Client: The target is a DUF2441 domain-containing protein from Bacillus. Its site mixes greasy side chains with charges and exposed loop backbone. How can a nanobody cover the former while satisfying the polar groups?

Target sequence: MDKIYHIRNTAIHNEMKQGEIIQCGQELNPFMAPYYKDDMYFSSNQAHLIRLLGYYWHFARETAFEEVRKESFPSLPSRHKCLFATSEEGLRYWIEEFNHPKYQVAEIQVAGEVFKGDASFVNGQGLSLNTVKQKAERYWNGESLDNSKIEYLIDGEVQIVKILNEKDIKQLLKLN

Starting nanobody: EVQLVESGGGLVQAGGSLRLSCVASGIPFSVFGMAWYRQPPGNERDWVATIYGSETNYADSVKGRFTVSRDNAKNTLYLQMNSLEPEDTATYYCWDDFDKIWGQGTLVTVSS

Folding the sequences together gives this model.
């Protein structure tokens, strides 16, 4: 099996340590927890309202994906509770997409369930519920359109095998 | 237009205190993750402190001296800086991780 990598936003979250064990799949992950726990403040400002629509679009999309999973693919990891990871091919896309000013990349090993999804089906805004659910069906079926956008959803035990330093990351991204 | 506007910088003697503010305009203030960074003259932007939900984290160089907090009703992020040292001289920026935007910065100068 090819190496699997986790990218952590260390400007926001604690740094990973080599040999660290992470349990995932039982509680909300940091990606989804705010959508469950935090109310947003509303105002009459138009720019504010437009950006708030984007916030609630993300929540609606993730809710629709979870509904399809529960109904048709209940054995697969939940996007709401999983740890996200990627392949070597996906590293450049996800590092650039996240655009974190401070991050770590770790090689990981998994004891548990792993689902390989293609984020091409997750992307998009302002789509109808029917369109989102059709994309969710294709996603949960494991269809693949773009290997550079691969995400792994992990439910179980994750061990941090190696924290990549700057030189390691540059080499994997084939920079310079 | 969406902006983060820092204020509260200025000239202060070593050992003194300043309170920085970062006010969000044109968007809802993010409750997910916000951070303070600083850029010393002629250097790169360094991480200072982060607040995410109820969690806070600090760079080793500022632990015990700086406190990050926020008031969501006022769309404002704060940085309380105590026991200031000349090495704290920098332009301080706020970062909204949800919207991926920087503020314009506020200059802090600590004299010996």
């Amino acid at each position: 099996m090819d190496k699997i990598y986790h990218i952590r936003n260390t400007a926001i979250h604690n740094e990973m340590k080599q040999g660290e064990i992470i349990q995932c799949g039982q509680e909300l992950n940091p990606f989804m927890a705010p959508y469950y726990k935090d109310d947003m403040y509303f105002s009459s400002n138009q720019a504010h309202l437009i950006r708030l629509l984007g916030y609630y679009w993300h929540f609606a999309r993730e809710t629709a994906f979870e509904e399809v999973r529960k109904e048709s693919f209940p054995s697969l990891p939940s996007r709401h509770k999983c740890l996200f990871a990627t392949s070597e091919e996906g590293l450049r896309y996800w590092i650039e997409e996240f655009n974190h000013p401070k991050y770590q990349v770790a090689e990981i090993q998994v004891a548990g369930e792993v689902f390989k999804g293609d984020a091409s089906f997750v992307n998009g805004q302002g789509l109808s519920l029917n369109t989102v659910k059709q994309k969710a069906e294709r996603y949960w079926n494991g269809e693949s359109l773009d290997n550079s956008k691969i995400e792994y959803l992990i439910d179980g035990e994750v061990q941090i095998v190696k924290i990549l330093n700057e030189k390691d990351i540059k080499q994997l991204l084939k920079l310079n | 237009e969406v902006q983060l506007v820092e204020s509260g910088g200025g000239l202060v003697q070593a050992g003194g205190s300043l309170r920085l503010s970062c006010v969000a305009s044109g968007i809802p203030f993010s409750v997910f993750g916000m951070a303070w960074y600083r850029q010393p003259p002629g250097n790169e932007r360094d991480w200072v402190a982060t607040i995410y939900g109820s969690e806070t984290n600090y760079a080793d160089s500022v632990k015990g001296r700086f406190t990050v907090s926020r008031d969501n009703a006022k769309n404002t992020l704060y940085l309380q800086m105590n026991s200031l040292e000349p090495e704290d001289t920098a332009t301080y920026y706020c970062w909204d991780d949800f919207d991926k935007i920087w503020g314009q910065g506020t200059l802090v100068t600590v004299s010996s």

Consultant: It needs a close fit, with hydrogen bonds to replace those lost to water. Every structure and binding effect here is a computed estimate that only experiments could confirm. Numbering runs sequentially along each chain, without an antibody scheme.

Client: What does Y52D+N57K do in the binder's CDR2?

Consultant: Predicted binding is about the same, so the starting design stays. Lys57 gains a hydrogen bond to target His13, while Asp52 gives up tyrosine's packing against target Ile12 and His13 and its bond to the Pro30 backbone. Gain and loss may cancel.

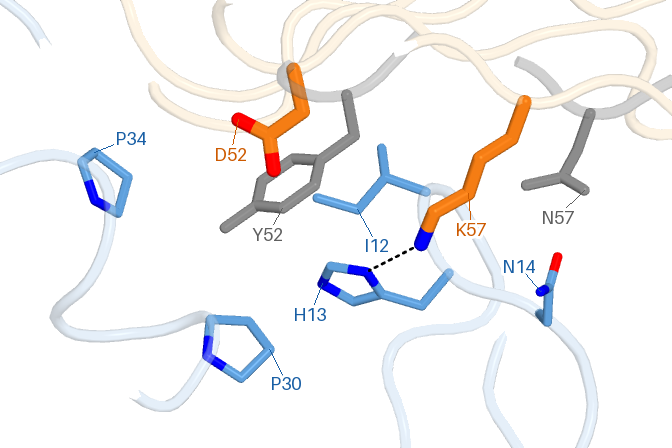
Y52D+N57K near target Ile12, His13 and Pro30, with old side chains gray, new ones orange and target residues blue. Each close-up shows one of several predicted models, with close polar atoms joined by dashes; the text counts only contacts that most of the models share.

Client: And G33P+Y52I?

Consultant: The modelled interaction gets stronger, making this the best design so far. In CDR1, Pro33 rests against target Ile12, which glycine only grazes, while Ile52 makes lighter contacts than tyrosine. Proline may add nonpolar cover and stiffen the loop, but this step cannot divide the credit.

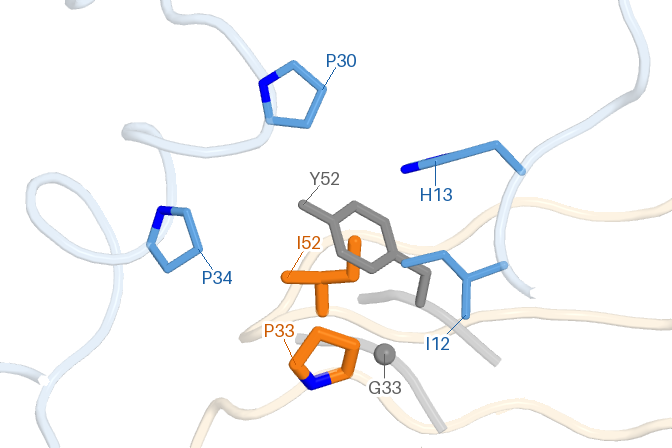
G33P+Y52I beside target Ile12, His13 and Pro34.

Client: Building on that, what about S30N+P33G?

Consultant: Predicted binding is weaker. Gly33 loses the packing against target Ile12, and Asn30, like serine, only brushes target Met40 and Tyr41. That fits a useful role for proline, although Asn30 could share the blame.

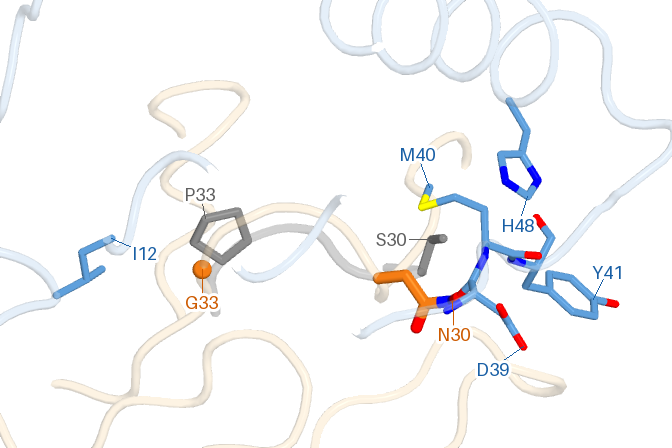
S30N+P33G with target Ile12, Met40 and Tyr41.

Client: How does G26N+S30I fare in CDR1?

Consultant: It is predicted to destabilize the complex. Ile30 gains contact with target Met40 and His48, but Asn26 loses glycine's backbone hydrogen bond to target Asn45, and binder Phe32 leaves target Met40. The new packing may come at its neighbors' expense.

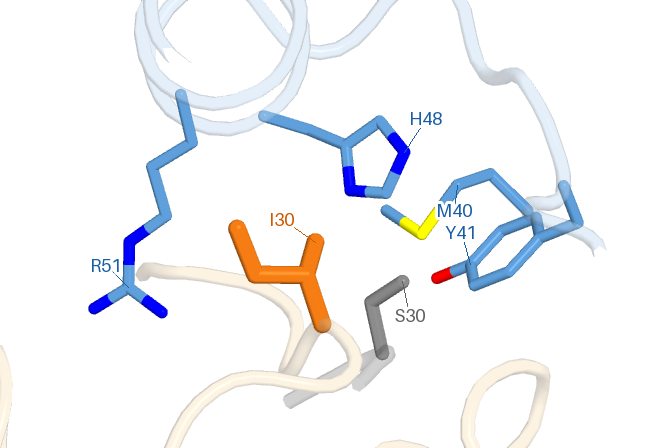
S30I near target Met40, Tyr41 and His48.

Client: What happens with G53I?

Consultant: The modelled interaction gets weaker. Glycine scarcely reaches target Asp38, whereas isoleucine lies against both it and Pro34. However, binder Val31 and Phe32 lose target Tyr55 and Met40, respectively, suggesting that bulk in CDR2 here disturbs CDR1.

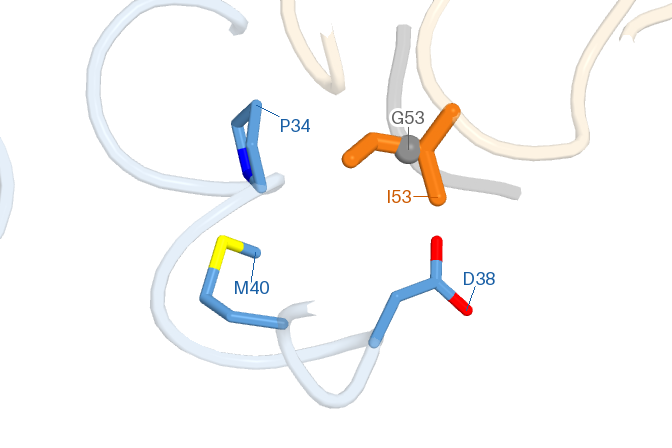
G53I beside target Pro34, Asp38 and Met40.

Client: And P28R?

Consultant: Predicted binding weakens. Binder Pro28 nestles against target Asn45 and His48, while arginine contacts target Tyr41 instead. A compact, rigid ring probably suits this spot better than a long, charged chain.

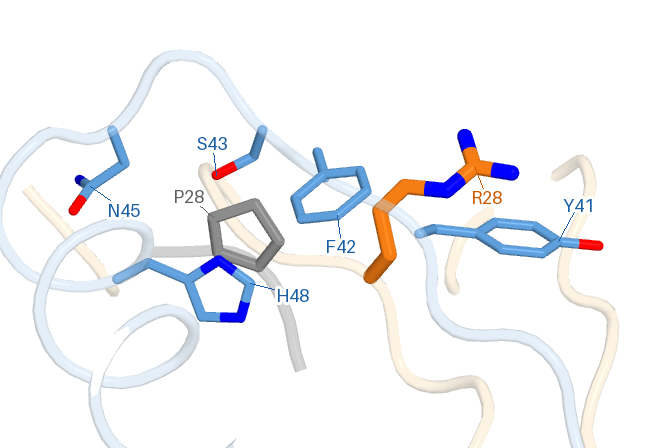
P28R among target Tyr41, Asn45 and His48.

Client: What about S54Q in CDR2?

Consultant: This edit is predicted to destabilize the complex. Glutamine keeps the backbone hydrogen bond to target Asp38 but replaces serine's side-chain bond with packing. A short hydroxyl may serve that carboxylate better, and new binder bonds to target Arg51 apparently do not compensate.

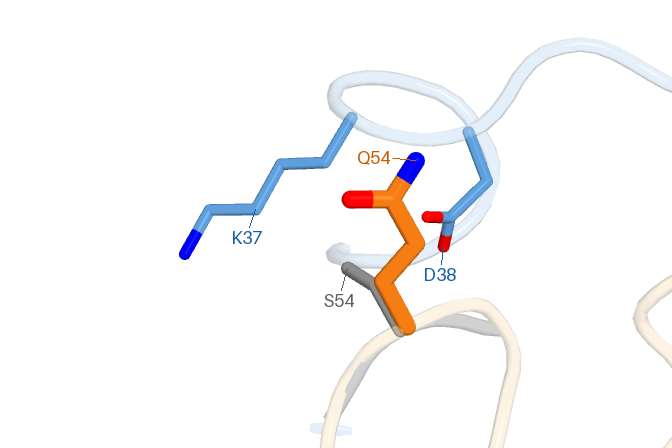
S54Q next to target Lys37 and Asp38.

Client: In CDR3, what does D97S do?

Consultant: Predicted binding is far weaker. Asp97 hydrogen-bonds to target Asn9 and leans on Ile12. Serine is shorter and uncharged, so it may fail to do either, but this variant's placement is too uncertain to describe its contacts.

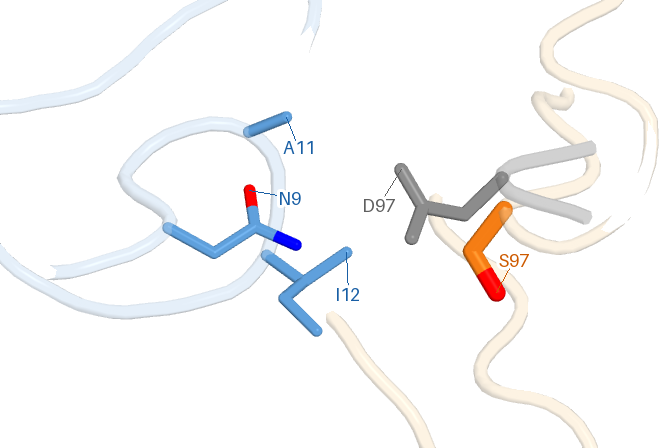
D97S with target Asn9, Ala11 and Ile12.

Client: And F29S+I52Y?

Consultant: The modelled interaction weakens. Phe29 has no consistent target contact, and Ser29 only skims target Arg51. Tyr52 meets target Pro34 more closely than isoleucine, without recovering its original contacts. Removing phenylalanine might unsettle CDR1 internally, but the contacts give no clear cause.

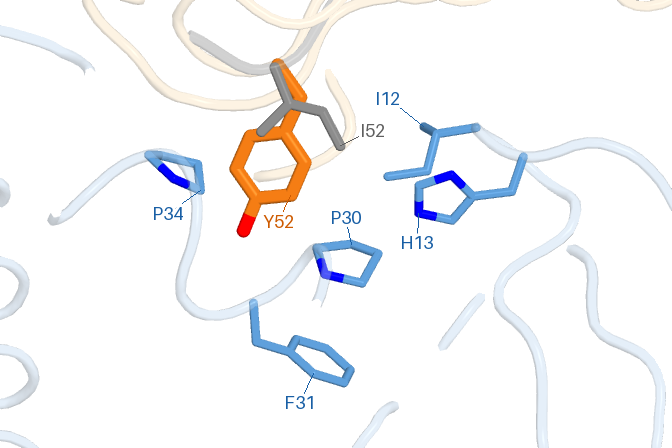
I52Y near target Ile12, His13 and Pro34.

Client: What about I52V alone?

Consultant: Predicted binding is weaker. Valine, one carbon smaller, loses isoleucine's light contacts with target Ile12 and His13. Even that glancing reach seems useful.

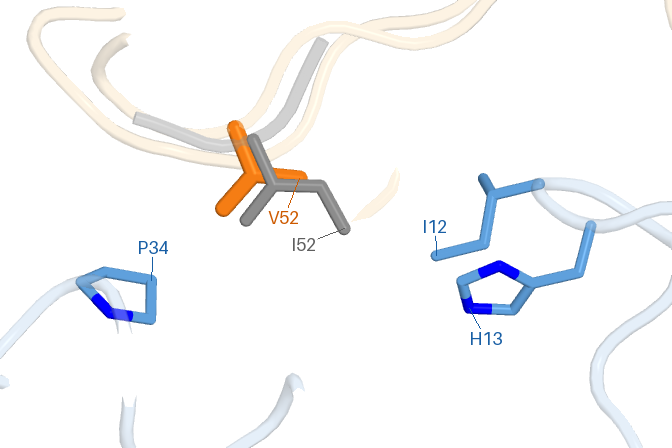
I52V beside target Ile12, His13 and Pro34.

Client: How does N57K do by itself?

Consultant: The modelled interaction gets much stronger, and Lys57 joins Pro33 and Ile52 in the best design so far. Asparagine only brushes target His13 and Asn14, whereas lysine hydrogen-bonds to the target backbone at Thr10 and His13. Its long chain plausibly delivers an amine to exposed carbonyls.

The binder also shifts, bringing framework Tyr37 against target Pro101, and framework Trp47 against target Ala11 and Lys102. In the first step, Asp52 or the absence of Pro33 may have masked this benefit.

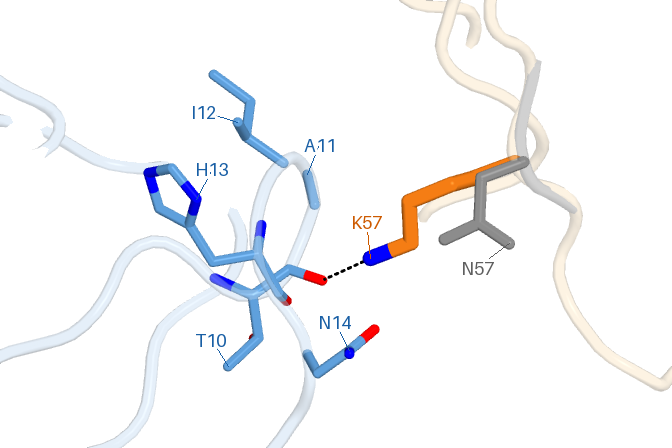
N57K along target Thr10 to Asn14, with the old binder overlaid on the new pose.

Client: From there, what does T50V do?

Consultant: It is predicted to destabilize the complex. Valine is similar in size but lacks the hydroxyl, trading a hydrogen bond to the target Ala11 backbone for contact with Ile12. The binder shifts and loses its new framework contacts, so that bond may help set its orientation.

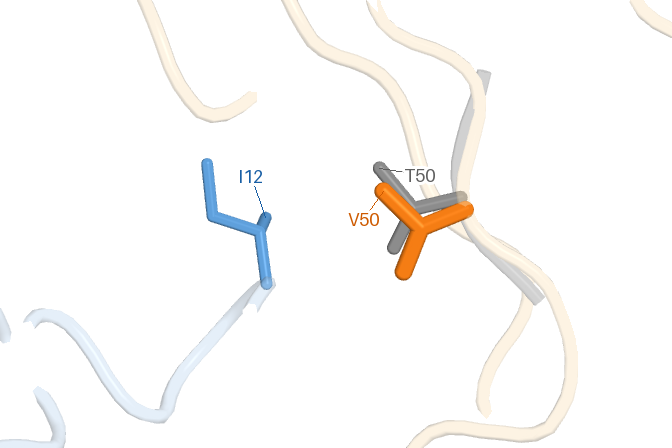
T50V by target Ile12, with the old binder overlaid on the new pose.

Client: And F98Q in CDR3?

Consultant: Predicted binding is essentially unchanged, and the binder keeps Phe98. Its ring lies against target Tyr55, while glutamine only grazes that residue and Arg51. The ring contact alone therefore seems dispensable.

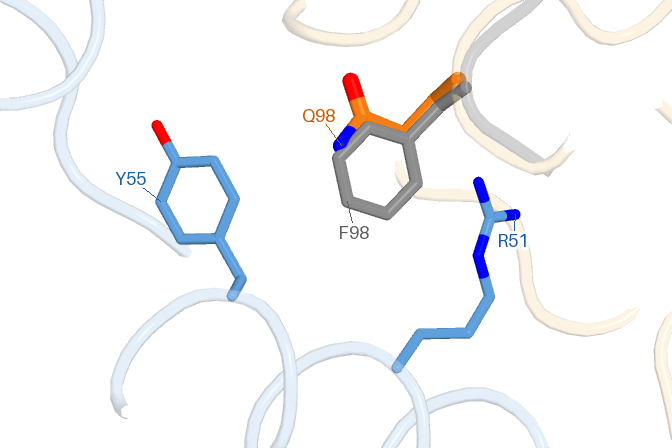
F98Q near target Arg51 and Tyr55.

Client: What comes of I27Y+K100T?

Consultant: The modelled interaction gets far weaker. Tyr27 replaces light contacts with packing against target Arg51, but Thr100 loses lysine's hydrogen bonds to target His100 and the target Phe98 backbone. Binder Lys57 loses its backbone partners too. Those polar losses probably dominate, though neither edit is isolated.

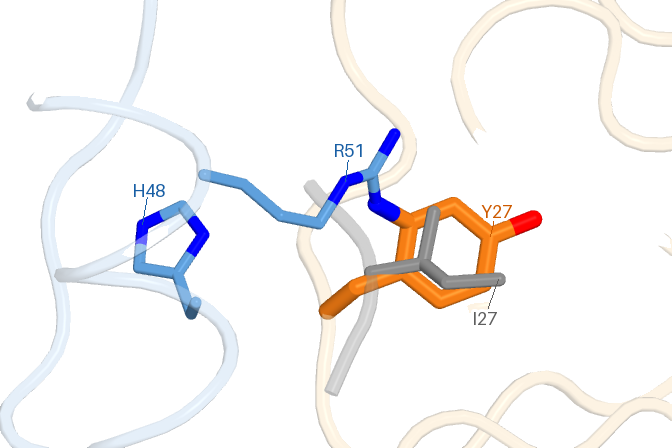
I27Y beside target His48 and Arg51.

Client: How about D96E+F98Y?

Consultant: The pair is predicted to stabilize the complex, and both edits carry forward. Tyr98 retains the contact with target Tyr55 and adds a hydrogen bond to target His58. Neither Asp96 nor Glu96 consistently touches the target, so the hydroxyl is the visible explanation, but an indirect contribution from Glu96 remains possible.

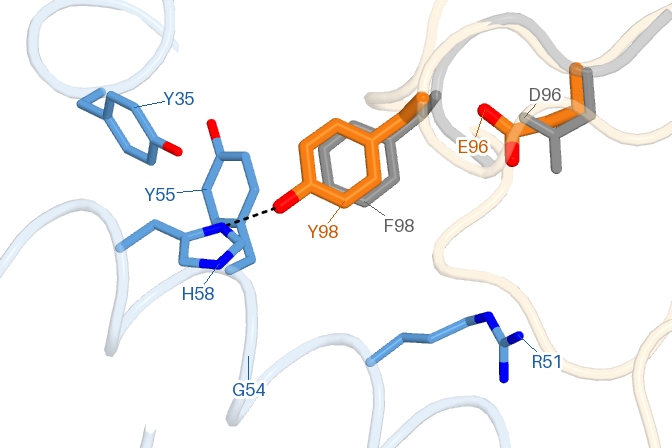
D96E+F98Y with target Arg51, Tyr55 and His58.

Client: What does P33D do to that design?

Consultant: Predicted binding becomes much weaker, and the variant cannot be placed reliably. Proline covers target Ile12. Aspartate would put a charge beside that hydrocarbon and relax the loop, either of which could be costly.

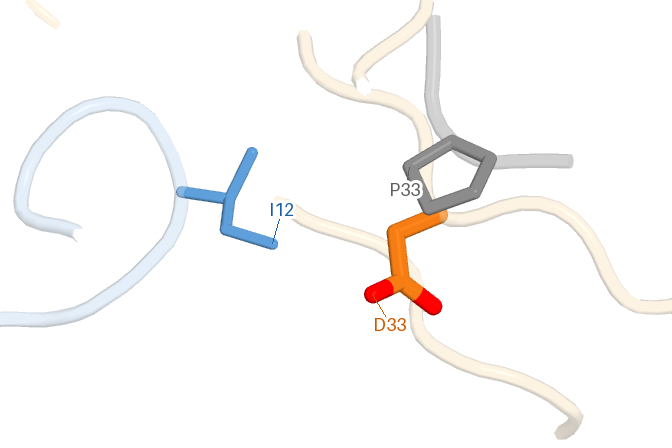
P33D next to target Ile12.

Client: And K57T?

Consultant: It is predicted to destabilize the complex greatly. Threonine merely skims target Ile12, losing the backbone bonds at Thr10 and His13, and CDR1 contacts rearrange. Like asparagine, it probably lacks the reach and charge this loop favors.

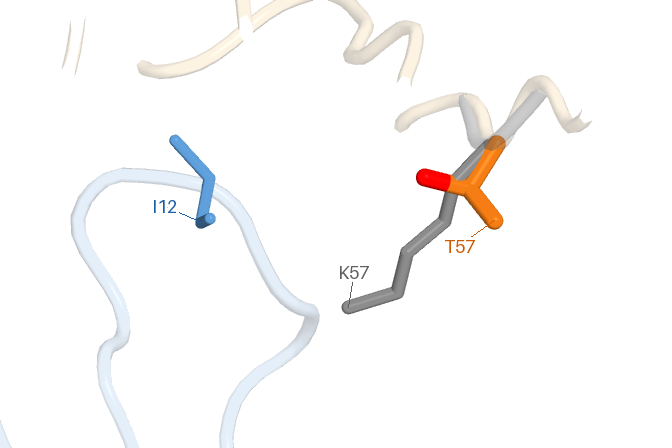
K57T by target Ile12, with the old binder overlaid on the new pose.

Client: What about V31N+K100H?

Consultant: The modelled interaction is far weaker. Asn31 keeps valine's contact with target Met40 and adds a bond to the Asp39 backbone. The new histidine settles against target Pro101 but loses lysine's bonds to target Phe98 and His100. Both replacements of binder Lys100 thus point to its importance, although each comes with another edit.

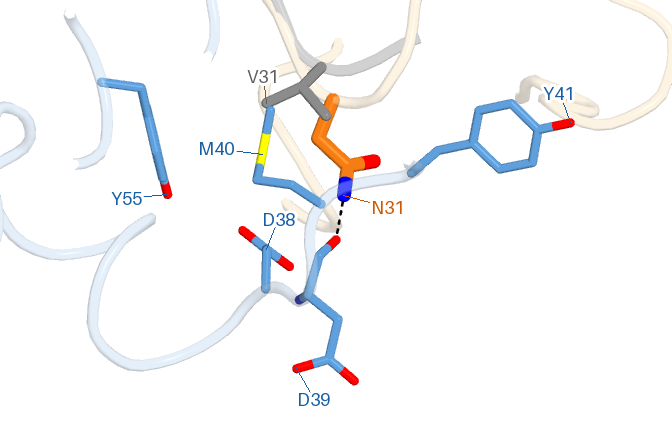
V31N among target Asp39, Met40 and Tyr55.

Client: Which design is best overall?

Consultant: The one carrying G33P+Y52I+N57K+D96E+F98Y, whose predicted binding is far stronger than the starting design's, with a confidently modelled interface.

Final sequence: EVQLVESGGGLVQAGGSLRLSCVASGIPFSVFPMAWYRQPPGNERDWVATIIGSETKYADSVKGRFTVSRDNAKNTLYLQMNSLEPEDTATYYCWEDYDKIWGQGTLVTVSS

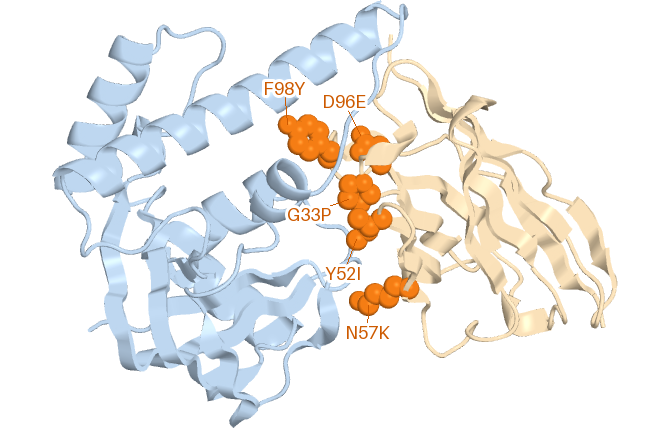
The final complex, with the target pale blue, the binder pale orange and side chains changed from the start as orange spheres.

Client: So what does this target want from a binder?

Consultant: The predictions favor nonpolar cover over target Ile12, from binder Pro33 and Ile52, surrounded by well-placed polar groups. Single edits support a long, positive Lys57 for the target backbone at Thr10 and His13, a hydroxyl at binder Thr50 for the target Ala11 backbone, and binder Asp97 for target Asn9.

Elsewhere they favor a compact binder Pro28 by target His48, and small residues at binder positions 53 and 54. Paired edits suggest, less firmly, keeping binder Lys100 for target Phe98 and His100, and binder Tyr98 for target Tyr55 and His58.

They disfavor a negative charge at binder position 33, shorter replacements for those lysines, and trading a hydrogen bond for extra packing. On this surface, a new contact often comes with the loss of others.